A binder for this site on the DUF4357 domain-containing protein from Bacillaceae has to cover exposed hydrophobic side chains while accommodating the charges and backbone polar groups scattered among them. The surface spans helices, loops and a short stretch of strand, and the starting design meets it with a three-helix minibinder of 66 residues. All structures and outcomes here are model predictions, so experiments might show different effects on binding.

Target sequence: MKLETLQKALALSSANTTDEFVDEVLTVYIEQKEAEAAKRGNAPVHYRTAWGRTKEFKAEGFSEDGRTIHIKEGSDFASEETPSLTPGYRDFRRELIEDGVVKKINDEKYVFDKDYTFLSFSTAASVIRGVVLNGTRSFKKMTD

Starting binder sequence: SRREVEALQDIFADLEPEVPHSPEFFRFQRALSRAVQAGSEREMERALRRAKAEFAAVIRKHVMGQ

Modelled complex:
């Protein structure tokens, strides 16, 4: 649902609060999706981080829809971040460490201690590496 | 419900290129991630309630201009 569609829906809504509007949007969206078609079943596509020549910093995952990426436990997580990293991504990195999703092994090595689901490839790439990245170009499909 | 989580995932994917990545938007993203990967129905429903609240905040900020 695009921003323009949300704006139009809000203008037509009789909801008294924004929380009521959220529930209205979700109800209508689910009804429309269920009427259109069954969810397409796709085989998971497996990915590895595509950066650089360093093989010691790798993250791996898979995606079932090309939008969400599931990063596997044991994947590397950058110990450093650029000073210019978007504050939201910096906070995201801190929260993953605080929640125990990412574990510090030593000053130069952090790893995912659990599987974690990122809602976009760009968020995954930027959070993992500690620099703003284009997600699609930051992951390569793995061939077996 | 899991259907609501899936609907929010689709909505997030459509909004991500269109809205500024504000603190509200990042909070929505993180709350929704927790709902997606919750290990129990109880955890999923709690995370979903939070994700809905954060989505409401995104709407107030970026759709209503507040």

Each design mutates the running best, initially the starting binder, and is compared with it.

The first design combines D10E and L15F in helix 1. Binder D10 hydrogen-bonds to target Y29 and pairs with target R67, while L15 rests against the target's L3 and L6. Predicted binding is unchanged, and neither mutation is kept. E10 retains the hydrogen bond but switches its salt bridge to target K33, and F15 covers the same leucines, suggesting an exchange of comparable contacts.

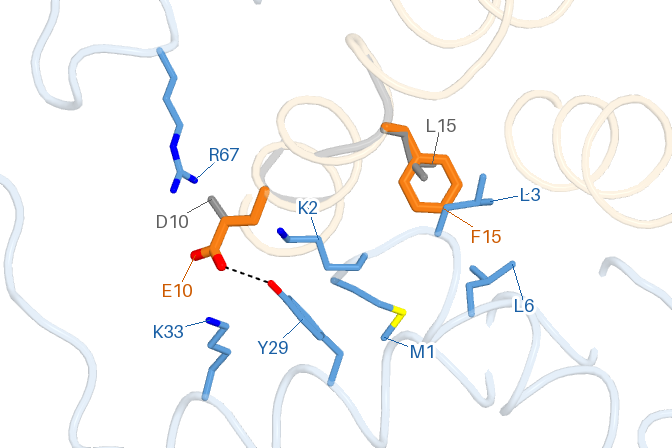
D10E and L15F near target L3, L6, Y29, K33 and R67, with old side chains gray, new ones orange and target residues blue. In every panel, a dashed line is a polar contact in that particular model; only those that persist from model to model count as bonds in the text.

Next come D14E and Q37Y. Binder D14 links the target's M1 backbone and R67 side chain, while Q37 lies against target Y116 and hydrogen-bonds to T117. The pair reduces predicted binding. E14 loses the salt bridge, and Y37 keeps a backbone hydrogen bond but gives up Y116 and the bond to T117's side chain. Either mutation could be responsible.

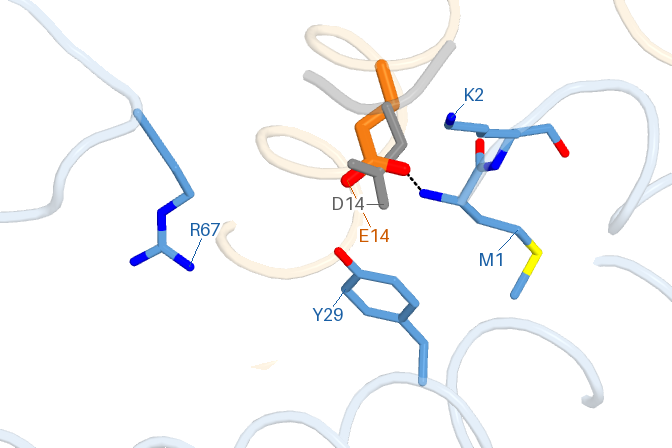
D14E with target M1, K2, Y29 and R67.

L8I and R30H alter a leucine touching target L26 and an arginine that contacts target F92 and pairs with E95. Predicted binding stays level, so both are set aside. I8 still meets L26, while H30 lies against target D91 and F92 without the salt bridge. That charge pair may be dispensable, or other shifts may offset its loss.

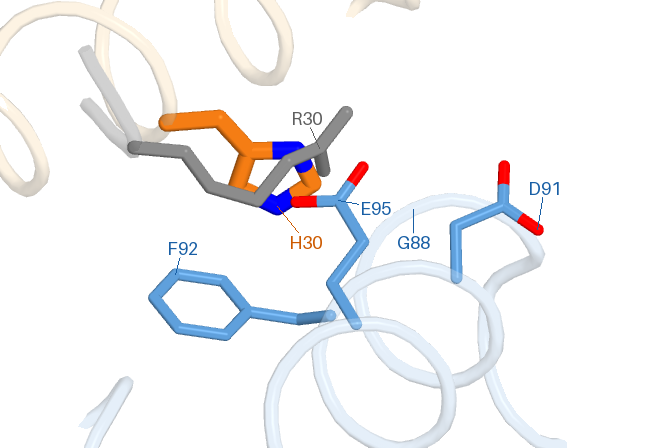
R30H with target G88, D91, F92 and E95.

D14Y and V36Y put tyrosines in place of the aspartate linking target M1 and R67 and a valine touching target T117. Predicted binding is reduced. The rings still touch M1 and T117 respectively, but Y14 makes neither the backbone hydrogen bond nor the salt bridge. Those losses are a plausible cause, although V36Y may contribute.

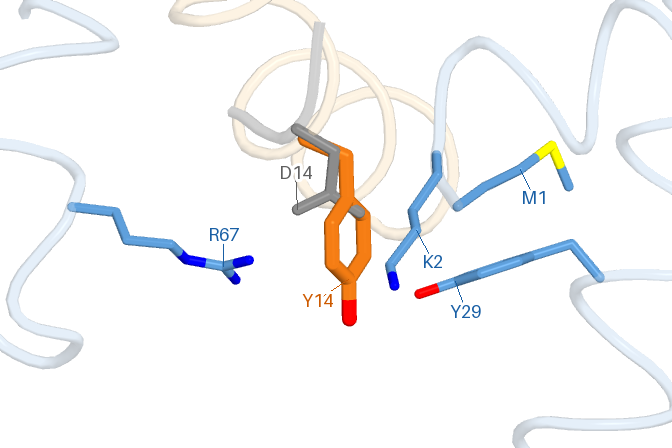
D14Y beside target M1, K2, Y29 and R67.

A57D and V58F change neighboring residues in helix 3, neither in steady contact with the target. Predicted binding improves greatly, and this design becomes the running best. The new side chains make no steady target contact either. Elsewhere, binder R60 gains a salt bridge to target D19, binder E18 meets target K2, and binder Q37 bonds to the target's D115 backbone, while some contacts disappear, including binder D10's pairing with target R67. The mutations may alter how the helices settle together, but direct contacts do not explain the gain, and neither can be credited alone.

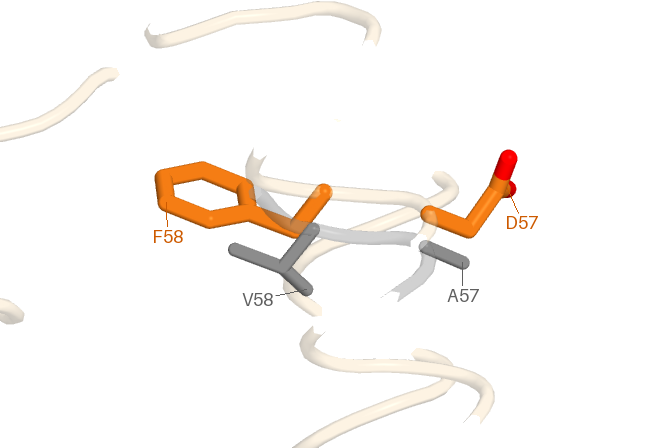
A57D and V58F, with no target residue close enough to be drawn.

F26N replaces a helix 2 ring that lies against target T86, G88 and Y89. The mutation reduces predicted binding. Of those partners, N26 reaches only G88, so a small polar amide seems a poor substitute for the broad face of phenylalanine.

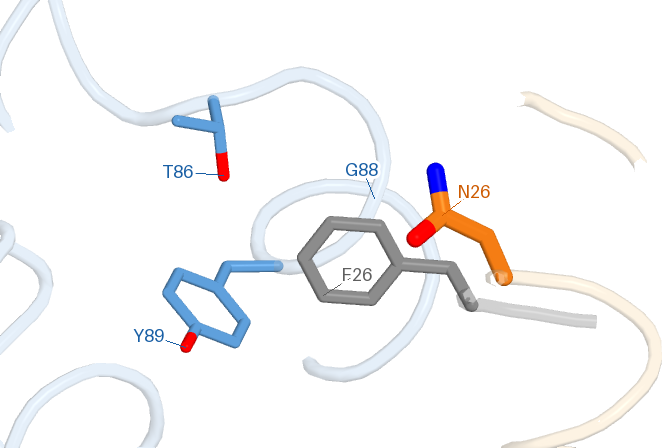
F26N with target T86, G88 and Y89.

With L8M, the leucine against target L26 becomes methionine. Predicted binding falls. M8 touches the same residue, so the contacts offer no clear explanation, though a flexible, unbranched chain may cost more to hold in place than leucine or isoleucine.

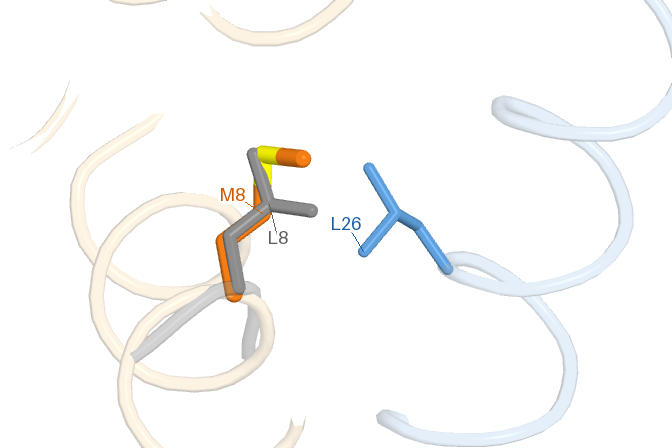
L8M next to target L26.

K52V and V63F both lie in helix 3. Binder K52 runs along target V22 and L26 and pairs with D23, whereas V63 only grazes target L3, L6, Q7 and L10. Predicted binding is sharply reduced. F63 now sits firmly against those neighbors, but V52 retains only V22. Losing lysine's charge and reach may outweigh the added packing, or the ring itself may fit poorly.

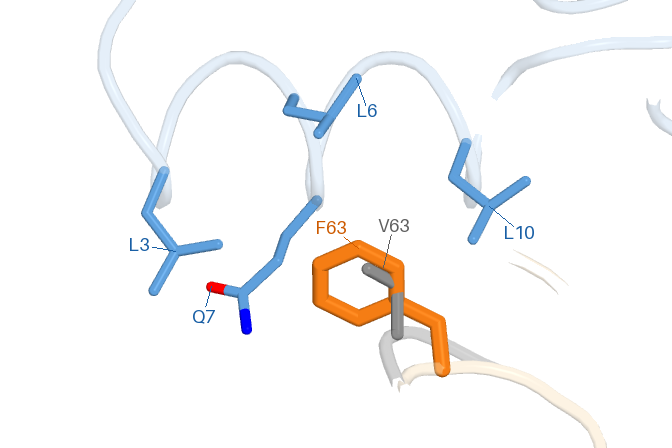
V63F among target L3, L6, Q7 and L10.

F26Q returns to the ring over target T86, G88 and Y89, and R34K changes an arginine paired with target E95 and D99. Together they reduce predicted binding. Q26 touches only G88, and K34 pairs only with D99. The resemblance to F26N suggests that removing the ring accounts for at least part of the decline.

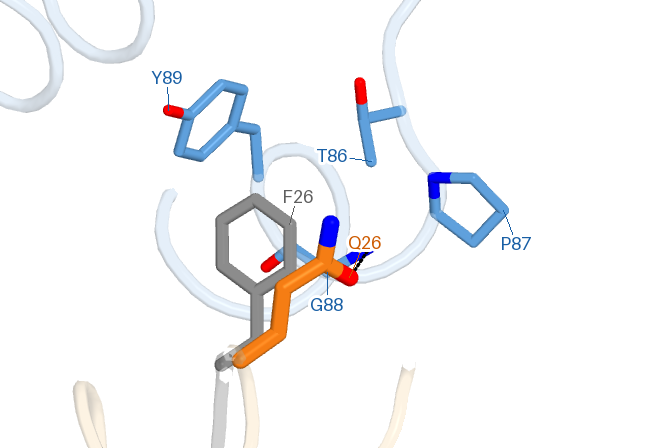
F26Q with target T86, P87, G88 and Y89.

E18Q neutralizes a helix 1 glutamate that pairs with target K2 and hydrogen-bonds to the target's L3 backbone. The reduction in predicted binding is large. Q18 preserves the backbone bond but loses K2. Because glutamine is nearly the same size as glutamate, the missing charge is the likely cause.

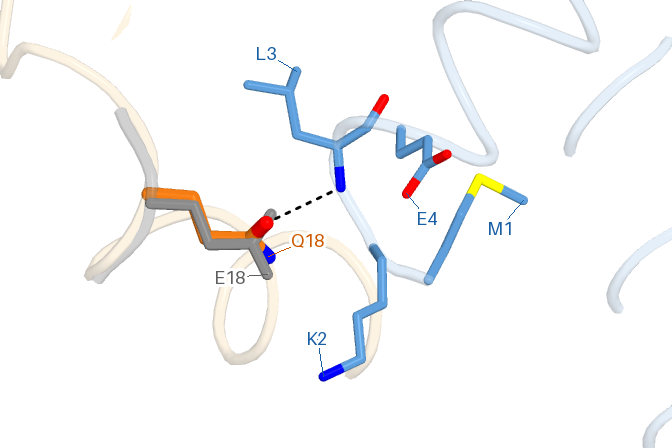
E18Q beside target M1, K2, L3 and E4.

Another design joins I11L to R34K. Binder I11 brushes target M1, V25, L26 and Y29, and R34 pairs with target E95 and D99. Predicted binding is reduced. K34 keeps both salt bridges this time, and L11 makes fuller contact with M1, V25 and Y29. However, binder D14 loses its bond to the target's M1 backbone and binder L15 leaves target L3, so closer packing may disturb nearby contacts. Neither mutation's share is isolated.

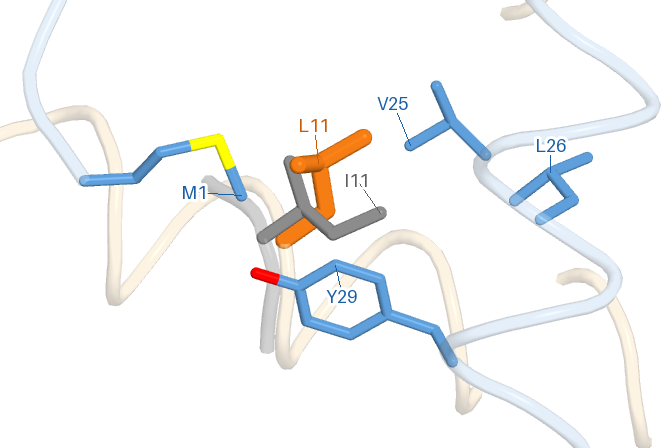
I11L with target M1, V25, L26 and Y29.

D14E now appears alone, lengthening the acid that links the target's M1 backbone and R67. Predicted binding drops steeply. E14 holds on to M1 but loses R67, even as binder D10 picks up that arginine. Every replacement tried at position 14 loses this salt bridge, which suggests that the placement of the carboxylate matters along with its charge.

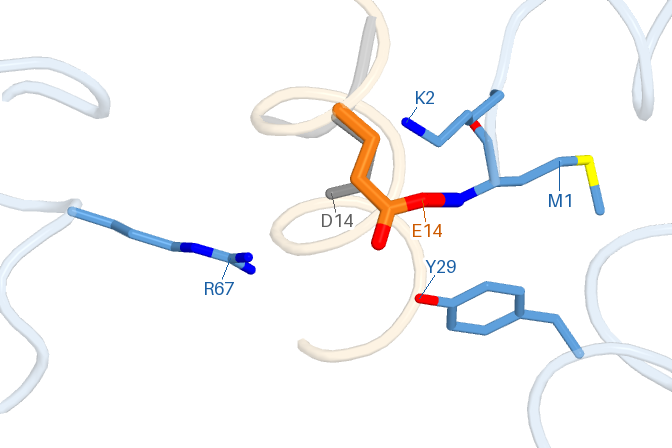
D14E near target M1, K2, Y29 and R67.

Q37N shortens a helix 2 amide that touches target Y116 and hydrogen-bonds to the target backbone at D115 and T117. Predicted binding is improved, and Q37N joins A57D and V58F in the running best. N37 gives up the D115 bond, keeps the one to T117, and nestles against both Y116 and T117. The shorter chain may fit the strand more snugly, with less flexibility to lose on binding.

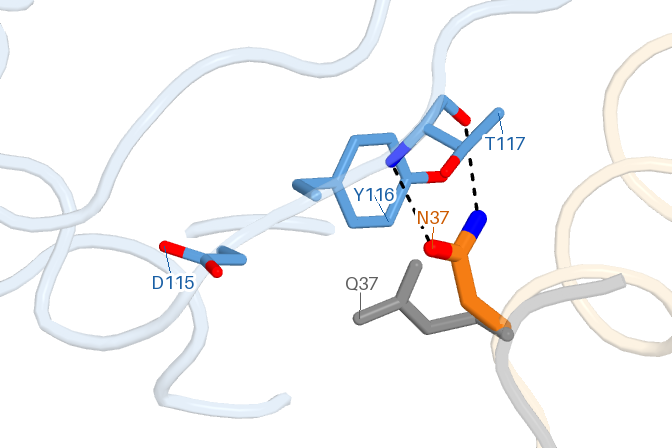
Q37N with target D115, Y116 and T117.

H21F changes a binder loop histidine that only skims target Y89. Predicted binding is essentially unchanged, and histidine stays. F21 contacts target T86, Y89 and V132, but binder V19 loses target L3, so the extra coverage may be offset nearby.

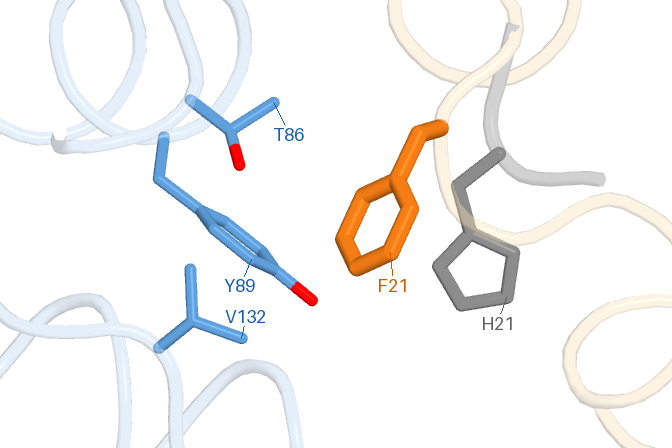
H21F with target T86, Y89 and V132.

E4D shortens a helix 1 acid that rests on target L26, close to the like-charged target D23. It makes no appreciable difference to predicted binding and is not kept. D4 has only glancing contact with target L26 and I30, so reduced repulsion may balance lost packing.

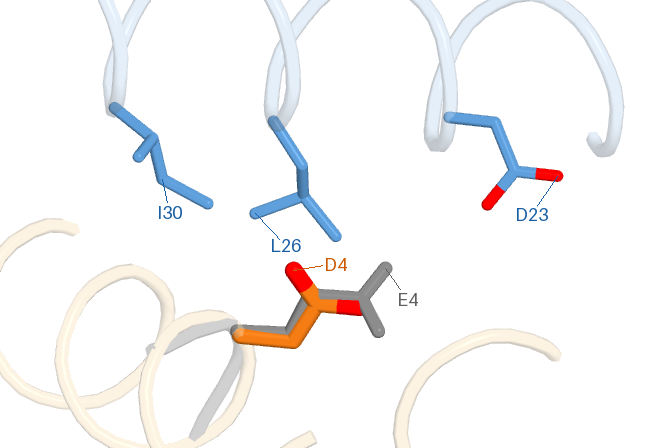
E4D near target D23, L26 and I30.

M64E introduces a charge near the binder's C terminus, where methionine touches target L10. Predicted binding holds steady, leaving the running best as it is. E64 still touches L10 and adds a hydrogen bond to target T18, whose benefit may be spent on drawing a carboxylate partly out of water.

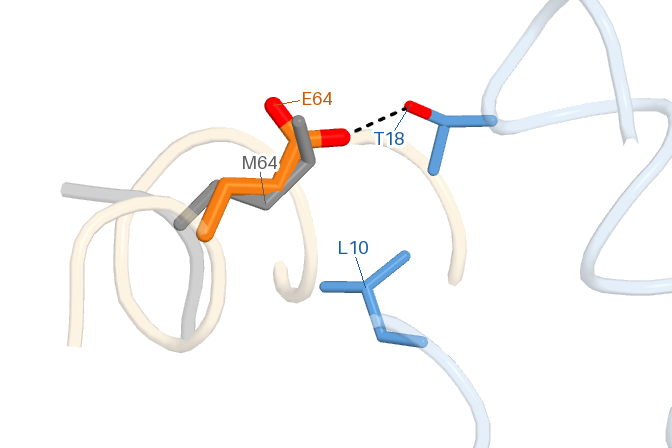
M64E with target L10 and T18.

K61R exchanges basic residues at a helix 3 position with no lasting target contact. Predicted binding is unchanged, so lysine remains. R61 finds no steady partner either, as might be expected for a conservative swap outside the interface.

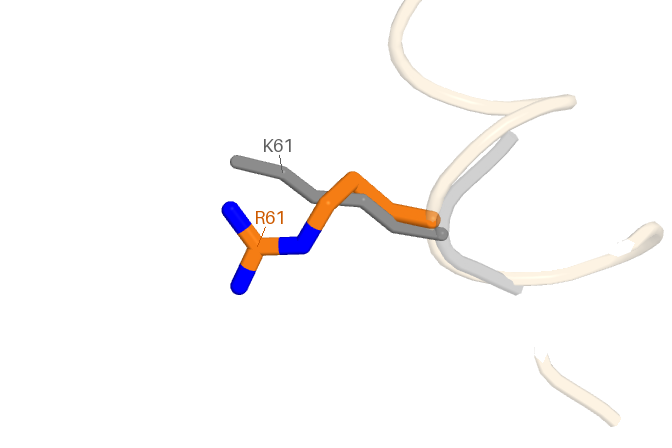
K61R, with no target residue near enough to be shown.

The best design overall carries Q37N, A57D and V58F. Its predicted binding is greatly improved over the start, and its interface is modelled with confidence.

Final binder sequence: SRREVEALQDIFADLEPEVPHSPEFFRFQRALSRAVNAGSEREMERALRRAKAEFADFIRKHVMGQ

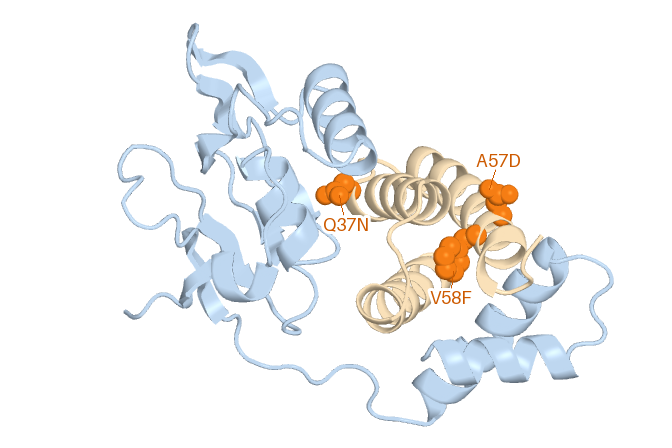
The whole final complex, with the target pale blue, the binder pale orange and side chains that differ from the start as orange spheres.

Against this target, the predictions favor precisely placed acids in binder helix 1: aspartate at 14 for target R67 and the M1 backbone, and glutamate at 18 beside target K2 and L3. Leucine at 8 suits target L26. In helix 2, they favor phenylalanine at 26 over the target's T86, G88 and Y89, and a short amide at 37 against target Y116 and T117. In helix 3, D57 and F58 are favored as a pair, apparently through an indirect effect. Binder K52 and R34, which face target acids, are prudent to retain, although the evidence comes only from paired mutations.

The changes to avoid are lengthening D14, neutralizing E18, replacing F26 with a polar amide and putting methionine at 8. Extra contact alone is a poor guide, since designs with fuller packing at binder positions 11, 21 or 63 bring no improvement in predicted binding.